Researcher: The target is a VWFA domain-containing protein from Clupeocephala: MRLISAVLLLSSVCSAQFQQCDREAGKPYRDCPVDVYIVLDTSESVALRYKPYGSLVDRIKKFTLDFADQLNSRHFGCARDLVWSLGVLHYSDEVKIVSELTSMGETIEKDRLKKAVQEIRYIGKGTHTDCAISAATGQLITGSPLHGNKYMVVVTDGHPFDGYKEPCGGISYAVSEARGMDIKIFAVAITPAHMDIRLSAIASDIPYVYNLTATSNDPRLVRNTIDTIVSLIYKDSEDLCCSYECKVNIFSF

The starting minibinder is: MSEQQDKENEEEVEALKAWLKLLMKGEVNKMYEEISNYKDPGQENAKKLKKKAQELVDAGDDEEKRNESTRAAIHLLKKFLKKFR

Here is the predicted structure of the unmutated complex.
Amino acid sequence: MRLISAVLLLSSVCSAQFQQCDREAGKPYRDCPVDVYIVLDTSESVALRYKPYGSLVDRIKKFTLDFADQLNSRHFGCARDLVWSLGVLHYSDEVKIVSELTSMGETIEKDRLKKAVQEIRYIGKGTHTDCAISAATGQLITGSPLHGNKYMVVVTDGHPFDGYKEPCGGISYAVSEARGMDIKIFAVAITPAHMDIRLSAIASDIPYVYNLTATSNDPRLVRNTIDTIVSLIYKDSEDLCCSYECKVNIFSF
Amino acid sequence: MSEQQDKENEEEVEALKAWLKLLMKGEVNKMYEEISNYKDPGQENAKKLKKKAQELVDAGDDEEKRNESTRAAIHLLKKFLKKFR
């Protein structure tokens, strides 16, 4: 019995070491990067939606600034801190990078991103959403850790989704590309009137949330959109951020 | 040697990211030169990428060929990066 217990203990110790690698009290927190890229549809249909013309673009800019202000560092219960980075692009028939991935934990860097967002001007005709998603994918995979938590927030009026004007392979291809790199995509209607089931073609992975909107006459809808996205990212990233790795050699005594 | 392999993997990932960044900026000739000068860890990957970069250079102003080759090169870069996940 005791000899058999000693042999089983050695085998169980490899298993027990793995289970006994809980968070260690007093260890410094290590950053867990969470990277988000906002993709803004600034096409002519958005810019001319309401009078004065361009006012809806201004509201989308405000959504983006308010979103950035909600990306505050949080401590996970597993001795890691969530640290945000944010990037922004806008598009029509062209894709323009507004800001590469920028740390939201540094006041100077956040202010630089905010200034760049305020300078956005609408571009022109066309809605090349596939090209915009593909560009954001490239920004995320070149600007963040390969294993890191990556998210995309696509803000669009949902027009057009047809392959007629899809010069970068089409929306389905661009979404599949992003998903293949573990990028999770939120689809956000520009206004409540733009809430359309076709936005589900842009969203990927669970949980997908319908009825998110970047602008509204009811500011509670916009606040709820931001809070929902930030909360879902926090919960979704927690599994990866809080994984533990056991180190061998606890029997080195 | 496992630490040496980790260093070599990190160097390849950073090279692949750098080449993708150049491609996204439209700096295809620069990407071709950097791939051509790349040291030889993972030589099969670099050879395939050099061929794709040459196709982009050869496409010149032909917008259809350039777009098609760009998508193919992005796909190949994604495939290589996926191996390190």

Modeller: All structures and binding effects here are model predictions, and experiments might show something different.

Researcher: What does R85->K do to the binder?

Modeller: R85, at the binder's C-terminus, rests against target L146 and forms a salt bridge with target D182. Predicted affinity is about the same, so the start remains the running best. Lysine keeps the bridge but loses L146, and the pose shifts. New contacts, including a salt bridge from binder K25 to target E100, may compensate.

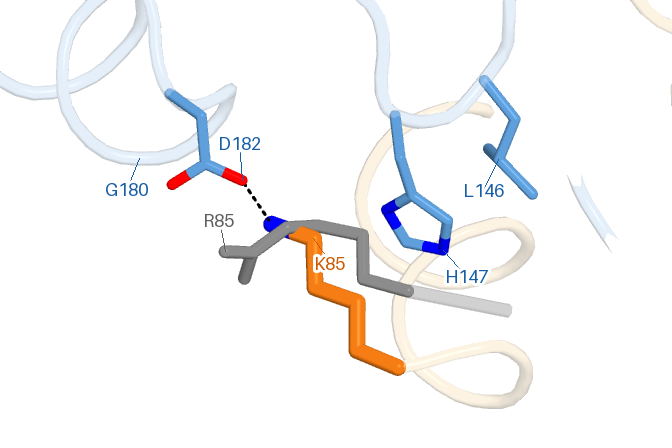
R85->K near target L146 and D182, with the old side chain gray, the new one orange and target residues blue. Each close-up shows one of several predicted models, with close polar atoms joined by dashes; the text counts only contacts that most of the models share.

Researcher: What about L20->F?

Modeller: L20, on binder helix 1, sits against target I141 and T142. Predicted affinity falls, so leucine stays. The mutant has no reliable pose, though the ring may be too bulky here.

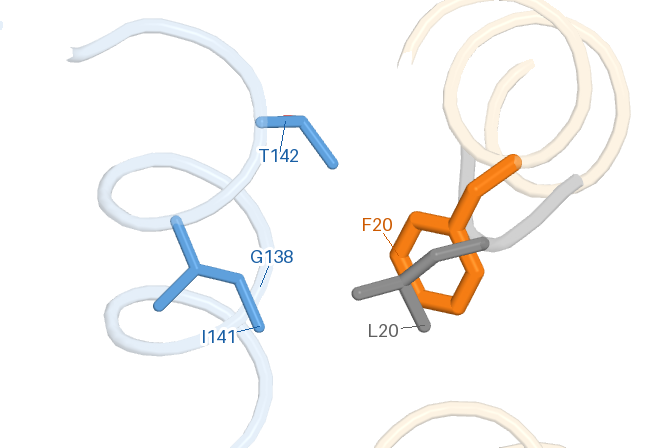
L20->F beside target G138, I141 and T142.

Researcher: And M24->Y, one turn along?

Modeller: Binder M24 lies over G138 in a target helix. Tyrosine is expected to reduce affinity sharply and is dropped. Its placement is uncertain, but a rigid ring plausibly fits that surface less easily than flexible methionine.

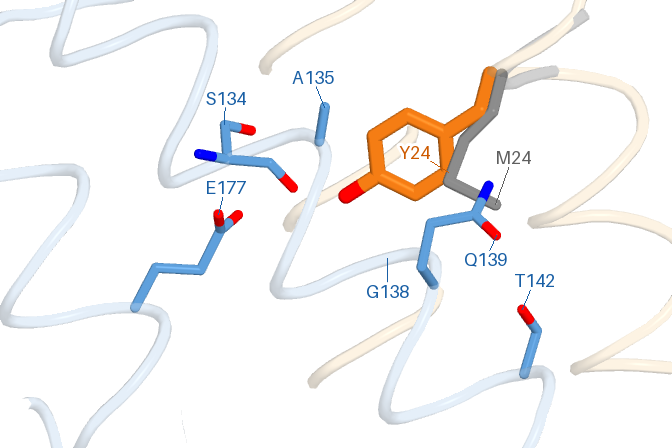
M24->Y laid onto the earlier design's pose, near target G138, Q139 and T142.

Researcher: How does M24->Q compare?

Modeller: It replaces the same contact with target G138, and predicted affinity falls, so methionine stays. Again no dependable pose emerges. Glutamine is similar in length, so partly burying its polar amide may be the cost.

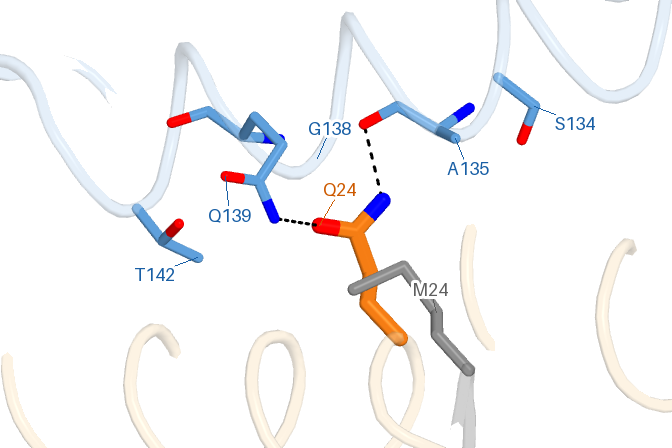
M24->Q beside target G138, Q139 and T142.

Researcher: What happens with I74->Q?

Modeller: I74, on binder helix 4, has no consistent contact with the target. Predicted affinity rises, making this mutant the running best. Glutamine only grazes target S134, while binder K21 now meets target T142. A polar group probably suits the area around target S134 and E177, though such light contact explains little.

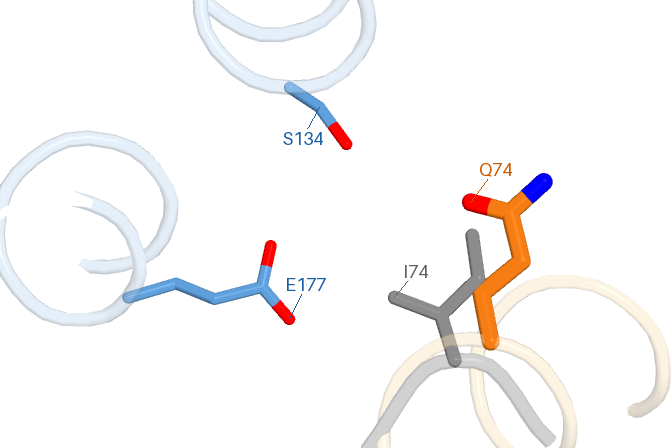
I74->Q near target S134 and E177.

Researcher: And M24->Q + L81->F?

Modeller: M24 covers target G138, and L81, on binder helix 4, touches target L146. The pair is expected to reduce affinity, so neither is kept. Q24 hydrogen-bonds to target Q139, and F81 trades L146 for target I141 and M181. Binder K17 and R85 also lose L146, and binder K21 loses target T142. That lost packing may outweigh the gains, but neither substitution can be blamed alone.

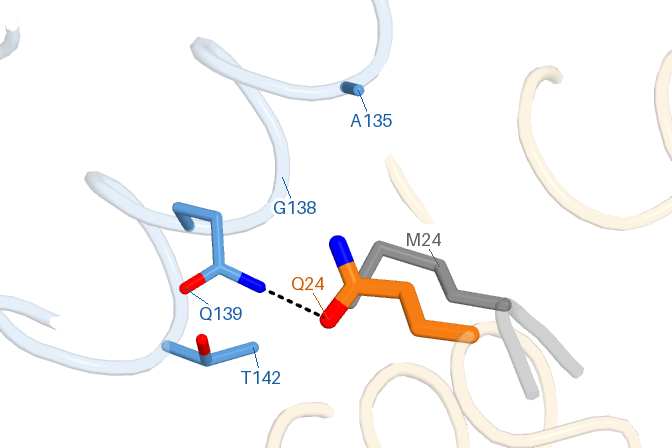
M24->Q near target A135, G138, Q139 and T142.

Researcher: What does L81->R do?

Modeller: It replaces that leucine against target L146. Predicted affinity falls steeply, and L81 stays. There is no trustworthy pose to inspect, but a charge near hydrophobic target I141 and L146 would likely be costly to bury.

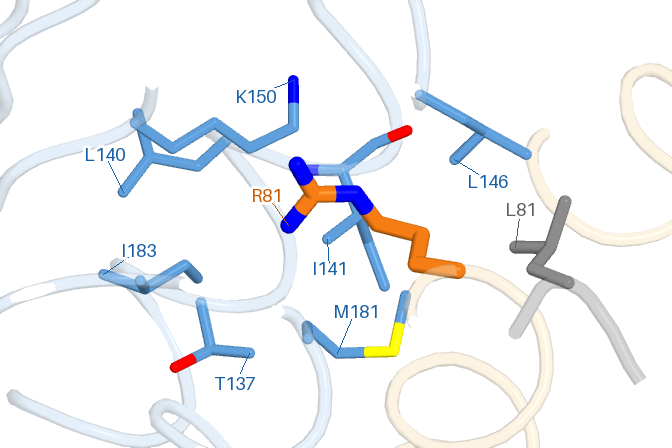
L81->R laid onto the earlier design's pose, near target I141, L146, K150 and M181.

Researcher: And L20->A?

Modeller: This shortens the side chain that meets target I141 and T142. The expected reduction in affinity is large, so it is discarded. The pose is uncertain, but alanine probably cannot reach those residues. Taken with phenylalanine, this suggests the site needs something of leucine's size.

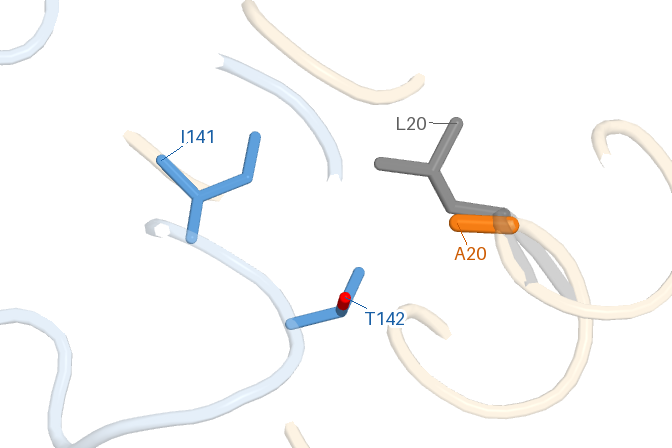
L20->A laid onto the earlier design's pose, beside target I141 and T142.

Researcher: What about K78->L?

Modeller: K78, on binder helix 4, hydrogen-bonds to target S134, leans on I141 and forms a salt bridge with E177. Predicted affinity rises substantially, and this becomes the running best. Leucine nestles among target I141, E177 and M181, while binder Q74 gains hydrogen bonds to E177 and the S134 backbone. The likely benefit is that leucine covers the hydrophobic patch while glutamine takes over lysine's polar partners.

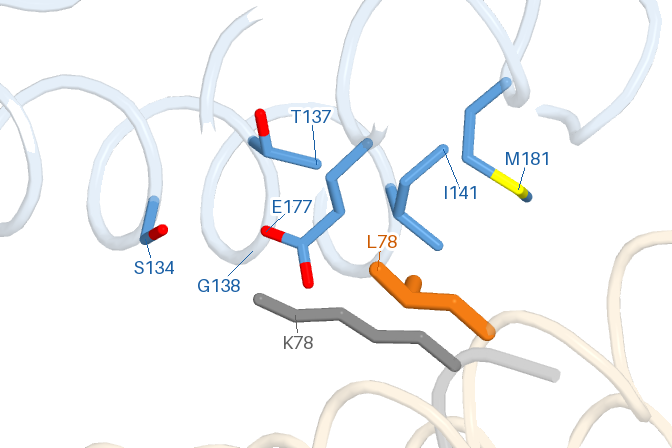
K78->L among target S134, I141, E177 and M181.

Researcher: How does K82->R + F84->L fare?

Modeller: On binder helix 4, K82 touches target M181 and hydrogen-bonds to the G180 backbone, while F84's backbone bonds to target H147. Predicted affinity holds level, so neither is adopted. R82 keeps M181, L84 brushes target L146, and both hydrogen bonds disappear. The pose shifts, and new contacts from binder R85 to target H147 and the M181 backbone may offset the loss.

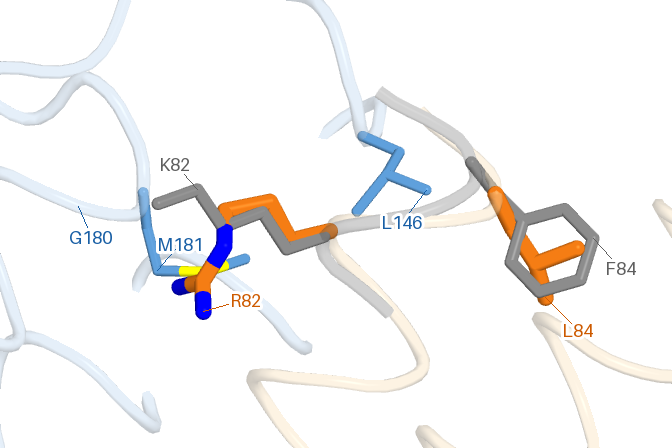
K82->R + F84->L near target L146, G180 and M181.

Researcher: And M24->S?

Modeller: Binder M24 now lies against target G138 and T142. Predicted affinity hardly moves, and methionine stays. Serine just reaches target Q139, so methionine's packing seems dispensable in this design. Tyrosine and glutamine, tried in earlier designs, may have pushed bulk or polarity into a space that serine leaves open.

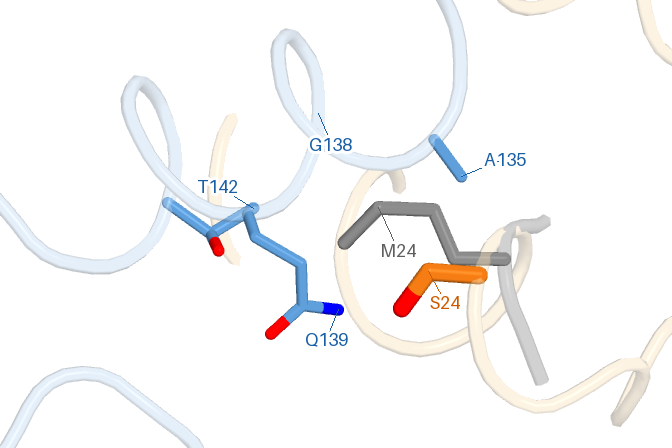
M24->S beside target G138, Q139 and T142.

Researcher: What does Q74->R change?

Modeller: Binder Q74 hydrogen-bonds to target E177 and the S134 backbone. Expected affinity is similar, so glutamine remains. Arginine keeps the backbone bond and forms a salt bridge with E177, suggesting that either long hydrogen-bond donor serves.

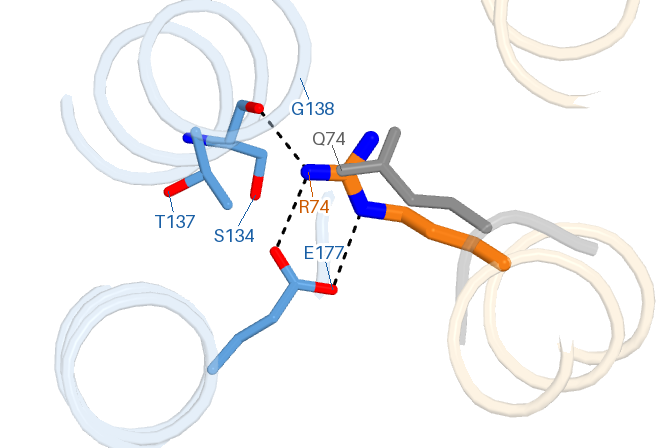
Q74->R near target S134 and E177.

Researcher: What about D40->G + R85->M?

Modeller: D40, in a binder loop, makes no lasting target contact. R85 lies against target L146, M181 and D182, with a salt bridge to D182 and a hydrogen bond to the G180 backbone. The pair is expected to enhance affinity and gives the new running best. Methionine preserves the packing, and binder K82 takes over the D182 bridge. That arrangement may suit this partly hydrophobic patch, but an indirect effect of G40 cannot be excluded.

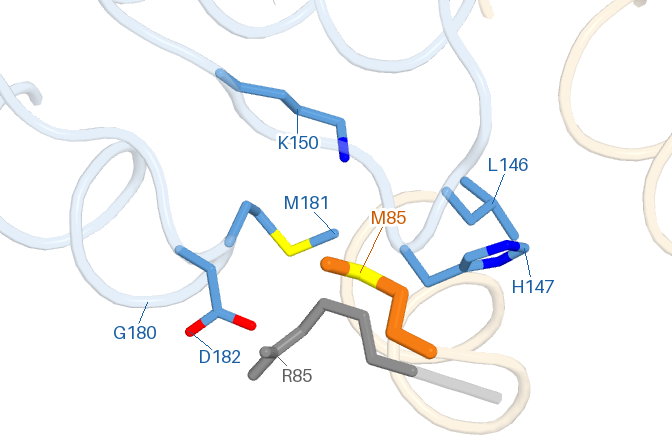
R85->M beside target L146, M181 and D182.

Researcher: And H75->S + L78->F?

Modeller: On binder helix 4, H75 skims target Y173 and E177, while L78 meets target I141, E177 and M181. Predicted affinity falls, so both are set aside. Serine keeps the faint contacts, and phenylalanine additionally reaches target T137 and G138. However, binder Q74 loses its packing against E177, and binder K82 its bridge to target D182. The ring may crowd the interface, although serine could also contribute.

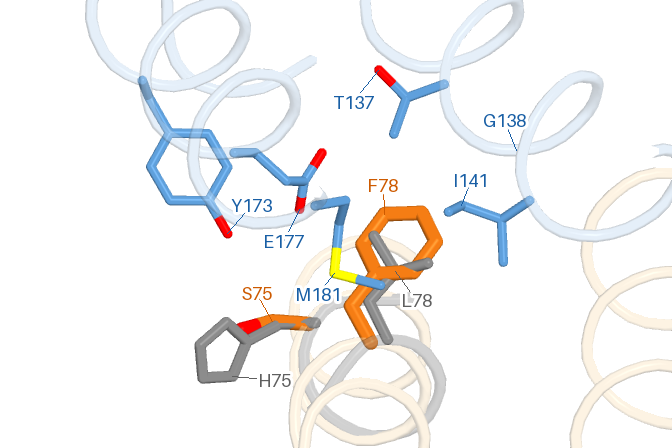
H75->S + L78->F near target I141, Y173, E177 and M181.

Researcher: What happens with N67->D?

Modeller: N67, on binder helix 4, rests on P167 in a target loop. Predicted affinity is essentially unchanged, so asparagine stays. Aspartate scarcely meets the proline, suggesting this contact matters little.

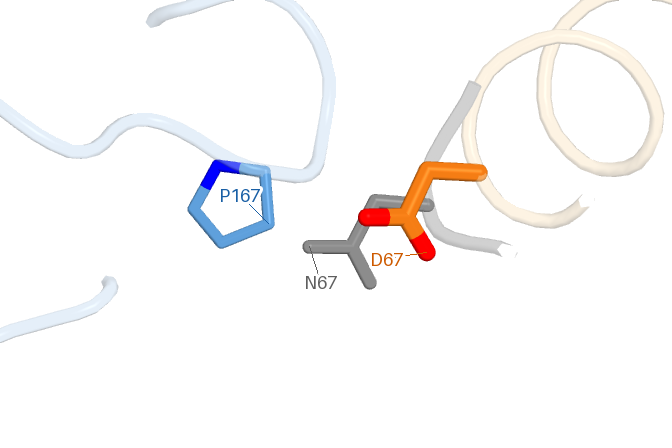
N67->D beside target P167.

Researcher: And K21->N?

Modeller: K21, on binder helix 1, lies against target T142. No real change in affinity is predicted, and lysine is retained. Asparagine makes only glancing contact there, while binder K82 gains packing against target G180. The T142 contact may be minor, or its loss offset.

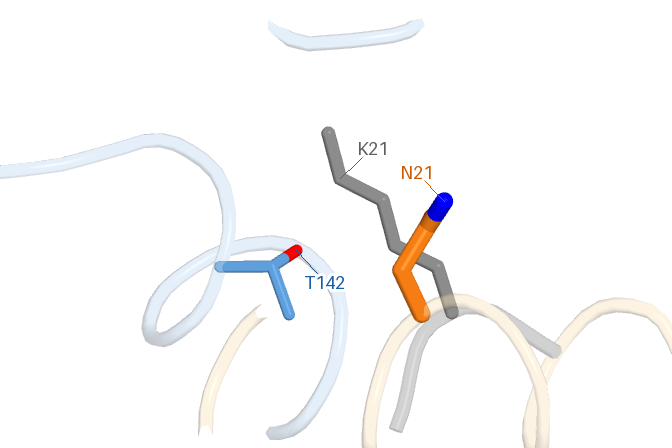
K21->N beside target T142.

Researcher: Which design is best overall?

Modeller: The one carrying D40->G + I74->Q + K78->L + R85->M. Its predicted affinity is far above the start's, and its interface is modelled with confidence.

Its sequence is: MSEQQDKENEEEVEALKAWLKLLMKGEVNKMYEEISNYKGPGQENAKKLKKKAQELVDAGDDEEKRNESTRAAQHLLLKFLKKFM

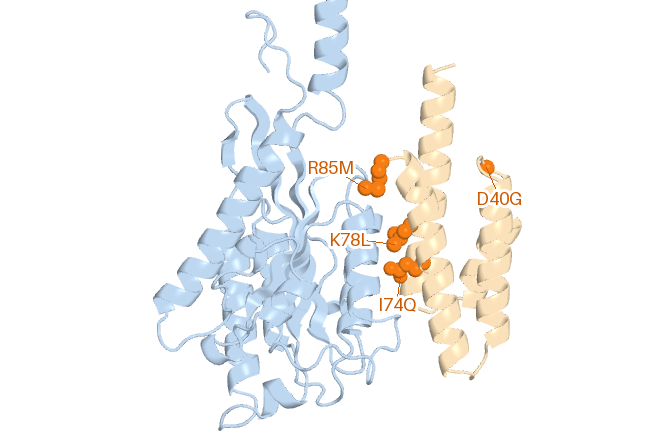
The whole final complex, with the target pale blue, the binder pale orange and side chains that differ from the start as orange spheres.

Researcher: What does this target want from a binder?

Modeller: The predictions favor medium-sized hydrophobic side chains at the center, supplied by binder helices 1 and 4: L20 against target I141 and T142, L78 against target I141 and M181, and L81 against target L146. Around these they favor polar partners, with glutamine or arginine at binder position 74 for target S134 and E177. Binder M85 packing beside a bridge from binder K82 to target D182 also fits, though its benefit is not separated from D40->G.

Binder V13, K17 and R71 contact the target too, but their preferences are untested. Binder positions 21, 67, 82 and 84 tolerate the substitutions tried, and 24 accepts serine. The predictions argue against alanine or phenylalanine at 20, tyrosine or glutamine at 24, and arginine at 81. Phenylalanine at 78 or 81 also looks unfavorable, though that evidence comes only from paired substitutions.